# Mutating an antibody against a DUF2635 domain-containing protein from *Arsenophonus nasoniae*

Target, whose residues are written without a prefix: MSYQRLWFVKPKDNRLVPVPYYPDDPLMLLPEEGMWIKENQYWRNRRDDGDIKILDIRDPDNPVRKQPKTTDKTDKKVSEE

Starting antibody Fv, with heavy (H:) and light (L:) chains each numbered sequentially: VH: QVQLLESGAELARPGASVKLSCKASGYTSTNYVMQWVRQRPGQGLEWIGAIQFLTGATRYSQKFKGKATLTADTSSSTASMQLSSLASEDSAVYYCARGLFALEYWGQGTSVTVSS VL: DIQMTQSPSSLSASLGGKVTITCKANQDIDDELAWYQHKPGKGPRLLIYYTDLLQSGISSRFSGSGSGRDYSFSISNLEPEDAATYYCLQFGSSSRTFGGGTKLEIK

Folding the sequences together gives this model.
Amino acid sequence: MSYQRLWFVKPKDNRLVPVPYYPDDPLMLLPEEGMWIKENQYWRNRRDDGDIKILDIRDPDNPVRKQPKTTDKTDKKVSEE
Amino acid sequence: QVQLLESGAELARPGASVKLSCKASGYTSTNYVMQWVRQRPGQGLEWIGAIQFLTGATRYSQKFKGKATLTADTSSSTASMQLSSLASEDSAVYYCARGLFALEYWGQGTSVTVSS
Amino acid sequence: DIQMTQSPSSLSASLGGKVTITCKANQDIDDELAWYQHKPGKGPRLLIYYTDLLQSGISSRFSGSGSGRDYSFSISNLEPEDAATYYCLQFGSSSRTFGGGTKLEIK
Repeated sequence: MSYQRLWFVKPKDNRLVPVPYYPDDPLMLLPEEGMWIKENQYWRNRRDDGDIKILDIRDPDNPVRKQPKTTDKTDKKVSEE
Repeated sequence: QVQLLESGAELARPGASVKLSCKASGYTSTNYVMQWVRQRPGQGLEWIGAIQFLTGATRYSQKFKGKATLTADTSSSTASMQLSSLASEDSAVYYCARGLFALEYWGQGTSVTVSS
Repeated sequence: DIQMTQSPSSLSASLGGKVTITCKANQDIDDELAWYQHKPGKGPRLLIYYTDLLQSGISSRFSGSGSGRDYSFSISNLEPEDAATYYCLQFGSSSRTFGGGTKLEIK
């Protein structure tokens, strides 16, 4: 059983970030609340260009994922750092 | 909270056209795709197509090319689907759903009945 | 042009039990598969996407697995509200294809 690494990403600073579905047809934009995507060179480029934030990673060694925190209207951090 | 509110039930004659609407609230519609799905009586779900609010870009299932026309109005956050040349097989419940890959949030459905 | 074969078409099970539903694609869809619950008079509800990622707010009684062309969906510890029709959806191409659905009855 194989799977790819997924990233949970949000647009940085309300940038309009295309989500490629086919190579030549960027039909969709990355939603404000974020979404899981398959990590690949396109998304690595978006990270390196500062277009997205990576907020969570589905690791190949741990495919079971905890529920995300609350919605994009987040409360304060609970970790007291 | 995300809400998709679909227009009311439609009764139409064969050969007519109807326009269904889906008003989005609780999020910034310009960043999202609206998709459309139907369910005929006693049948499963069928994907119709998708539209990106910001650009107006569309993608259609091959079956619904020429049958469905998708539009979006960013100022009112409303996606619309026009069904043309209605026939009895177009009688169904039609759903709008928001989502990029998977369809995350769904409207309540609009019933369309085509009868003589 | 991806076809999805969902099995079984209907299913009856007891409260507290477990059921498993399968979907098979006619080509590799690379884990790009979601599962939905649909009750009459309501819009479908997303349960699982990317094969095994549980949607926010969905009970961990729902689970998914699979790869390539073969995918499974399970509900454990069945409750009365689980009576519904369940669908898989592939999104591994430019179009979307739903499986034929599985009507689950709780007896």

All structures and outcomes here are computed, so a prediction rather than an assay judges each mutant.

## H:T58->V and L:Y50->E

Combining H:T58->V with L:Y50->E is expected to reduce affinity, and the starting antibody remains the working design. H:T58 has no stable contact, whereas L:Y50, in CDR-L2, rests against L6, W36 and K38. The mutant cannot be placed reliably. Trading that ring for a charge is the likelier cause, though the pair cannot be separated.

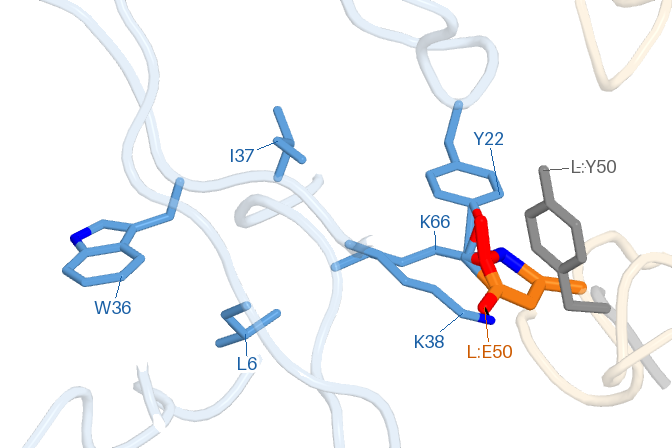
L:Y50->E near L6, W36 and K38, with the old side chain gray, the new one orange and target residues blue. Throughout, dashed lines are the polar contacts of just the one model drawn; a bond that most other predictions lack is treated as absent in the text.

## L:Y50->S

On its own, L:Y50->S scores below the working design. Serine keeps a hydroxyl but is too short to cover L6, W36 and K38, and the binding mode becomes uncertain. The tyrosine's broad ring appears to be what counts.

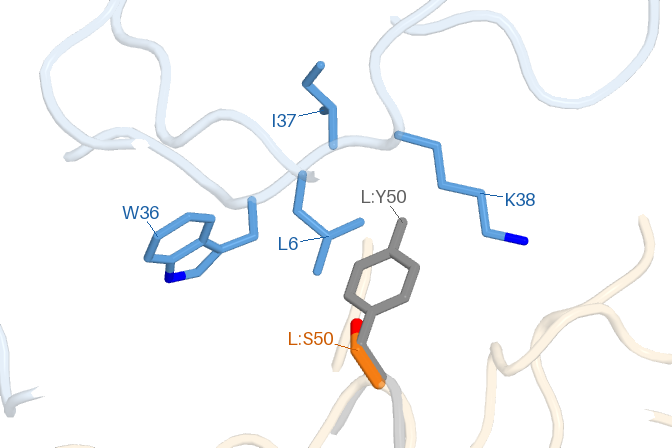
L:Y50->S beside L6, W36 and K38.

## H:R59->K, L:Y50->L and L:S94->L

Together, H:R59->K, L:Y50->L and L:S94->L come out behind in the prediction. They alter a salt bridge to D25, the packing around W36, and a CDR-L3 residue that lies against Y22 and hydrogen-bonds to it through the backbone. No dependable complex emerges. Leucine may be a poor substitute for a flat ring, but any of the three could be responsible.

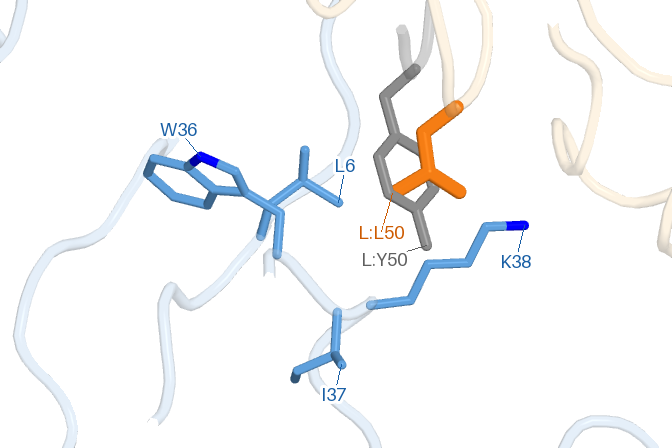
L:Y50->L with L6, W36 and K38.

## H:Q52->E

H:Q52->E is expected to reduce affinity. This CDR-H2 glutamine only grazes L27 and M28, and the mutant's placement is unclear, so contacts explain little. Glutamate has a similar shape, which suggests that a negative charge is unwelcome beside these nonpolar residues.

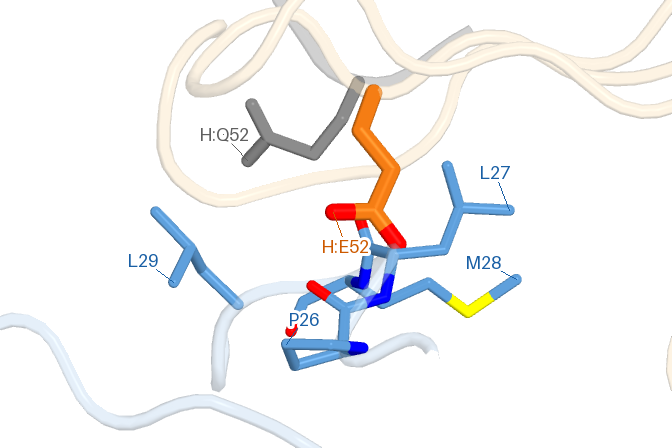
H:Q52->E next to L27 and M28.

## H:Y32->R, H:L100->G and L:D52->S

The mutant carrying H:Y32->R, H:L100->G and L:D52->S scores below the working design. It gives up a ring against P31 and E33, a hydrogen bond from that tyrosine to E33, leucine packing on M28, and a salt bridge to R58. With no trustworthy structure, the loss cannot be assigned to one mutation.

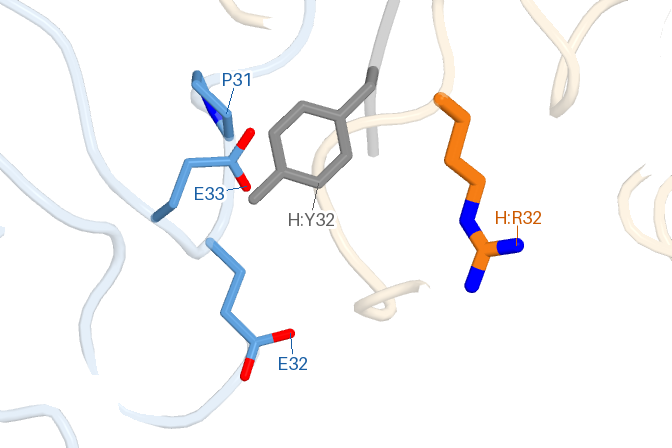
H:Y32->R near P31, E32 and E33.

## H:F101->G

H:F101->G comes out behind in the prediction. The phenylalanine, in CDR-H3, sits against Y21 and M35, an aromatic ring and a methionine that both suit a nonpolar partner. Glycine removes the side chain and may loosen the loop, either of which could explain why the model finds no convincing fit.

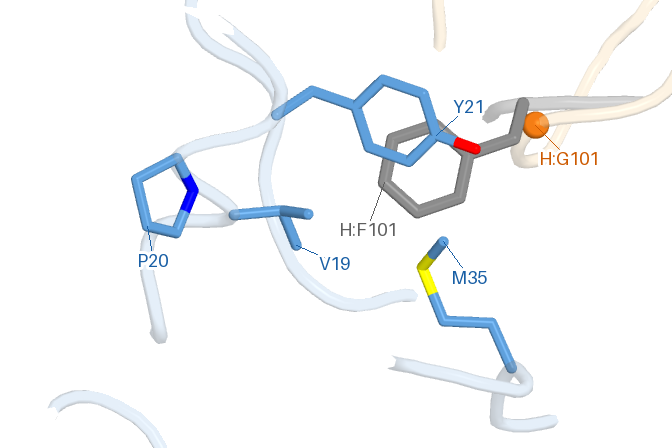
H:F101->G beside Y21 and M35.

## H:G99->A and L:S94->D

Pairing H:G99->A with L:S94->D is expected to reduce affinity. H:G99 makes no lasting contact, while L:S94 touches Y22. An added methyl could strain CDR-H3, or a carboxylate could sit badly against the target's ring, but the modelled complex is too uncertain to say. The starting antibody is still the working design.

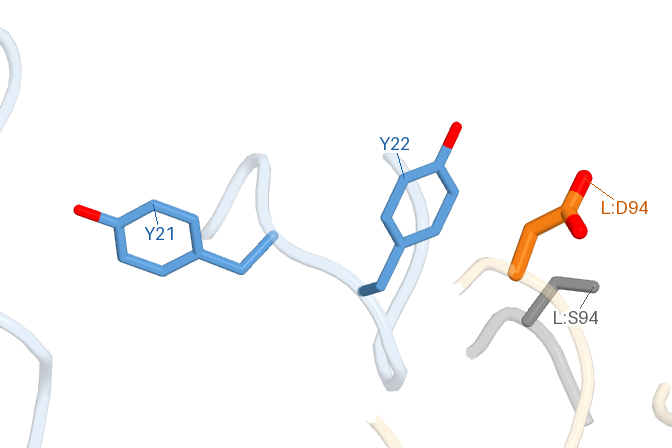
L:S94->D near Y21 and Y22.

## L:E32->D

L:E32->D is expected to enhance affinity and is carried forward. The shorter CDR-L1 acid keeps its salt bridge to K38 but no longer packs along the lysine. Elsewhere, H:Y32 reaches M28, H:L100 reaches V19 and H:Q52 hydrogen-bonds to the L27 backbone, while L:Y49 loses W36. Shortening the charged link may let the heavy chain settle more closely.

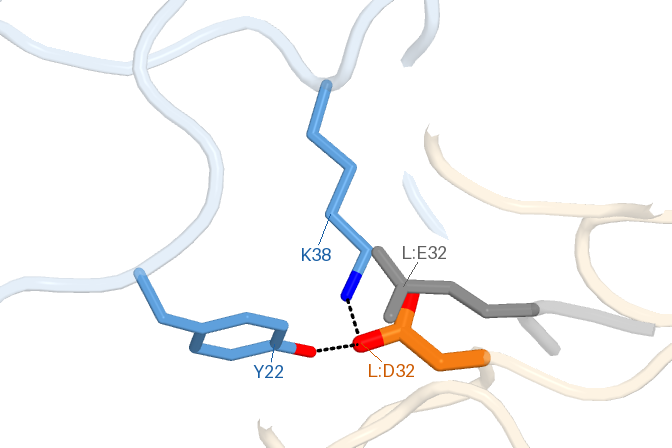
L:E32->D with Y22 and K38.

## H:T55->S

With H:T55->S, predicted affinity is essentially unchanged, and the mutation is not kept. The CDR-H2 threonine has no consistent partner and serine merely brushes P26, as befits a position on the rim.

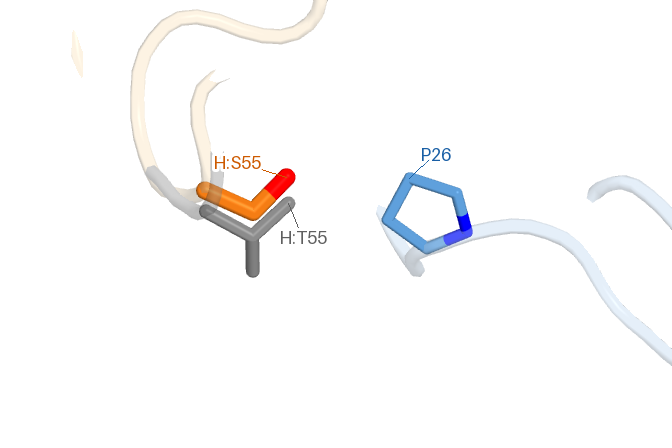
H:T55->S near P26.

## H:L100->Y

H:L100->Y scores above the working design and joins it. Leucine at this CDR-H3 position lies against V19, Y21 and M28. Tyrosine keeps the last two, exchanges V19 for M35 and hydrogen-bonds to D25. L:Y49 also regains W36 and L:Y50 bonds to its backbone, although H:Y32 leaves M28. The larger ring plausibly fills the space between the methionines better.

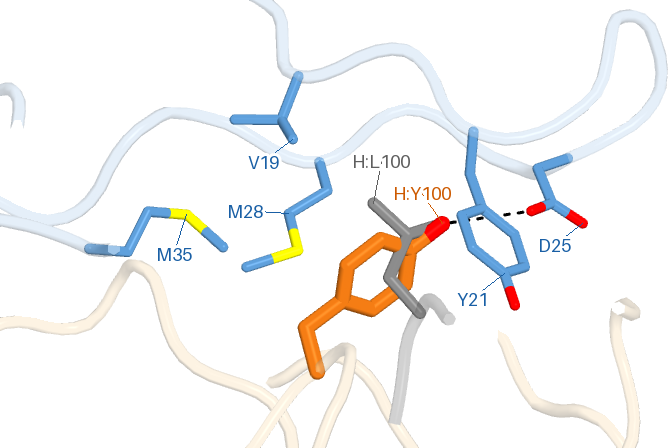
H:L100->Y among V19, Y21, D25, M28 and M35.

## H:T55->V

H:T55->V scores level with the working design and is set aside. Threonine now skims L27, and valine has no regular contact. The hydrogen bond from H:Y100 to D25 disappears at no evident cost, suggesting that it is not that tyrosine's main contribution.

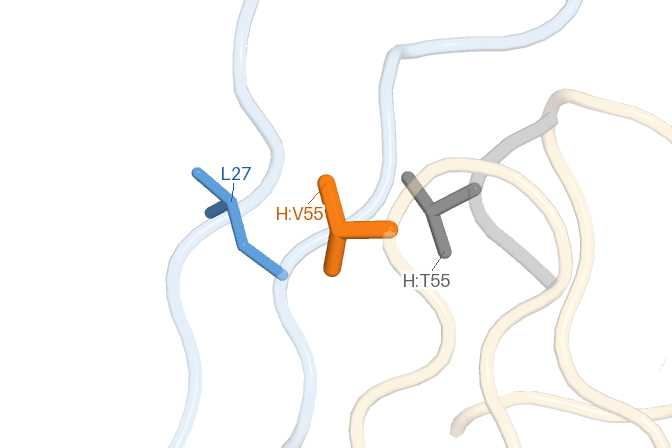
H:T55->V near L27.

## H:S29->Y and L:L53->Y

H:S29->Y with L:L53->Y comes out ahead in the prediction, and both are retained. In CDR-H1, the serine's faint contacts with P31 and E33 give way to a tyrosine with no steady partner. In CDR-L2, leucine packs on L6, W36 and R58, whereas tyrosine covers L6, R58, D59 and P60 and hydrogen-bonds to the backbones of Q4 and R58.

The antibody shifts, bringing H:V33 and H:Q52 against L27 and separating L:Y49 from W36. The contacts point to L:Y53 as the main contributor, but this mutant does not isolate it.

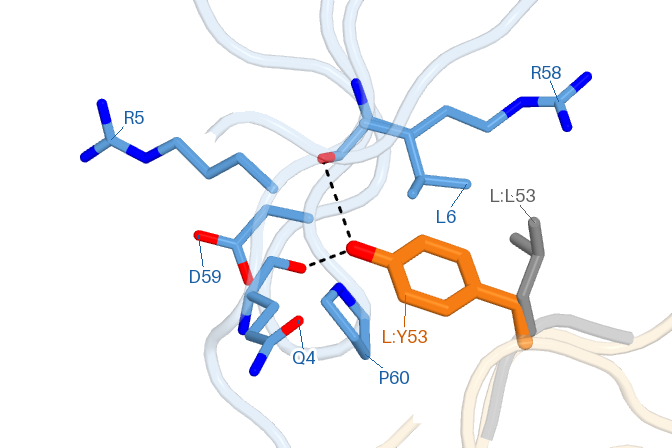
L:L53->Y with Q4, L6, R58, D59 and P60.

## H:Y100->L

The reversion H:Y100->L is expected to reduce affinity sharply, so tyrosine stays. In the current complex it packs on V19, P20, Y21, L27, M28 and M35 and hydrogen-bonds to the surrounding target backbone. Leucine retains only the packing on V19, Y21 and M28. The pose moves, and backbone bonds from H:R59 to P26 and L:Y53 to R58 break. This site seems to reward a large ring with a polar tip.

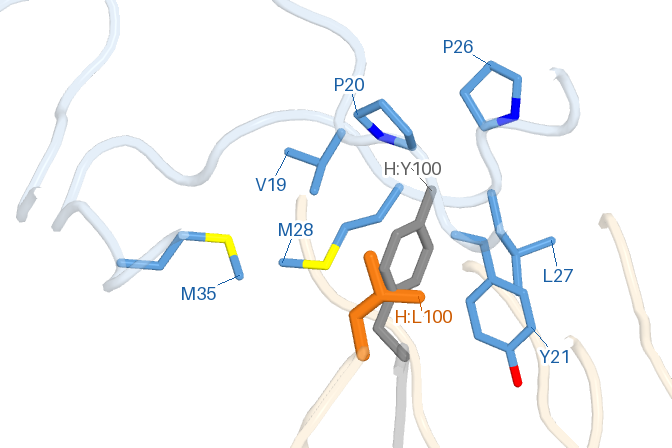
H:Y100->L among V19, P20, Y21, L27, M28 and M35.

## L:S93->Y

L:S93->Y scores below the working design and is dropped. The CDR-L3 serine sits at the edge of Y22 and P23. Tyrosine packs against Y22, as L:S94 now does too, but L:D31 loses its hydrogen bond to S2. The contacts do not clearly explain the decline, which shows that added packing need not help.

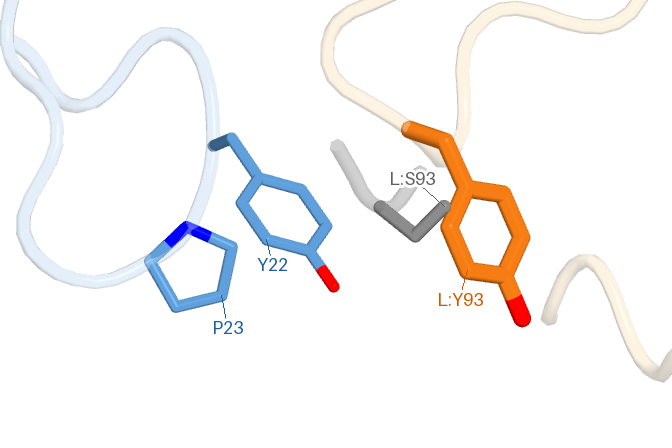
L:S93->Y beside Y22 and P23.

## H:Y32->F, L:D31->N and L:D52->A

The combination of H:Y32->F, L:D31->N and L:D52->A is expected to enhance affinity and becomes the working design. H:Y32 has no stable partner by now, and phenylalanine only brushes P31 and E33. L:N31 keeps the aspartate's hydrogen bond to Q4 but not that to S2. L:D52, no longer paired with R58, rests on P60, while its alanine replacement nestles against Y3 and P63.

The pose shifts again. H:Y29 now hydrogen-bonds to K10 and packs on E32, and the H:T30 backbone bonds to E32, as H:V33 and H:Q52 leave L27. Shedding two acids without salt-bridge partners may make burial easier, though no single mutation can be credited.

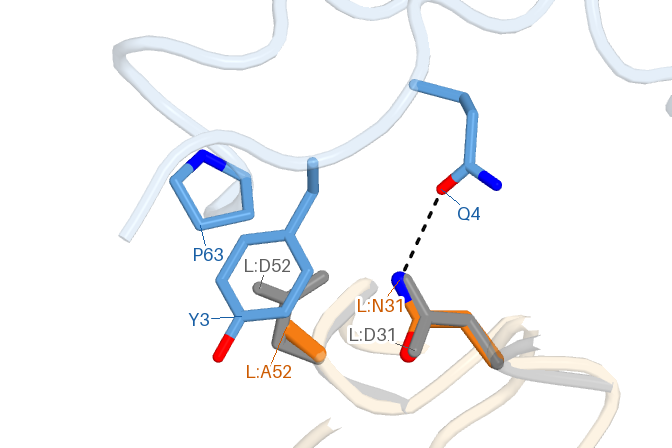
L:D31->N and L:D52->A with Y3, Q4 and P63.

## L:Y53->D

L:Y53->D comes out far behind in the prediction and is discarded. Tyrosine packs against Y3, L6, R58 and P63 and hydrogen-bonds to the Q4 backbone. Aspartate holds no persistent contact, and the antibody adopts a different pose. Despite the nearby arginine, this site appears to favor a broad packing surface over an opposite charge.

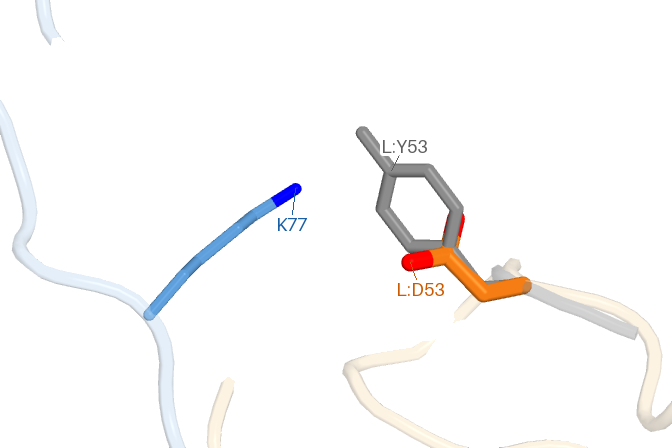
L:Y53->D, with target residue K77 drawn.

## L:S94->P

L:S94->P leaves predicted affinity about where it was, so serine stays. Both residues rest against Y22, suggesting that the hydroxyl is dispensable here.

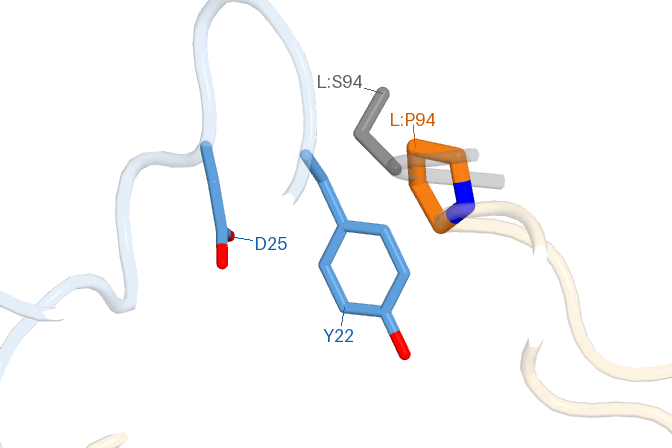
L:S94->P near Y22 and D25.

## The resulting design

The best design carries H:S29->Y, H:Y32->F, H:L100->Y, L:D31->N, L:E32->D, L:D52->A and L:L53->Y. It scores far above the starting antibody, and its interface is modelled with confidence.

Final sequence: VH: QVQLLESGAELARPGASVKLSCKASGYTYTNFVMQWVRQRPGQGLEWIGAIQFLTGATRYSQKFKGKATLTADTSSSTASMQLSSLASEDSAVYYCARGYFALEYWGQGTSVTVSS VL: DIQMTQSPSSLSASLGGKVTITCKANQDIDNDLAWYQHKPGKGPRLLIYYTAYLQSGISSRFSGSGSGRDYSFSISNLEPEDAATYYCLQFGSSSRTFGGGTKLEIK

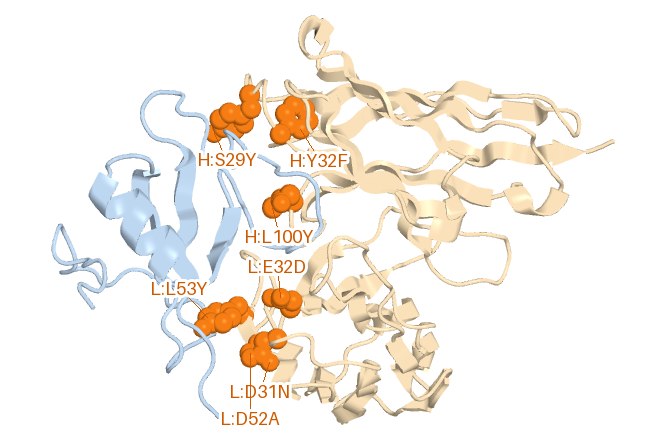
The whole final complex, with the target pale blue, the antibody pale orange and the mutated side chains as orange spheres.

## What this target wants from a binder

The predictions favor aromatic side chains on two patches. H:Y100 and H:F101 cover V19, Y21, Y22, M28 and M35. L:Y50 and L:Y53, alongside the framework residue L:Y49, cover Y3, L6, W36, K38, R58 and P63.

Charges appear best placed where they have partners. Aspartate is preferred to glutamate at L:32, opposite K38. L:D30 also pairs with K38, H:R59 with D25 and H:R98 with E33, although none of these three is tested alone. Neutral L:N31 and small L:A52 suit the surface around Y3 and Q4, and H:Y29 reaches K10 and E32, but the evidence for each comes from combined mutations. H:55 and L:94 tolerate some small substitutes.

The predictions argue against replacing the four main rings with smaller side chains, placing an acid at H:52 or L:53, and adding a bulky ring at L:93.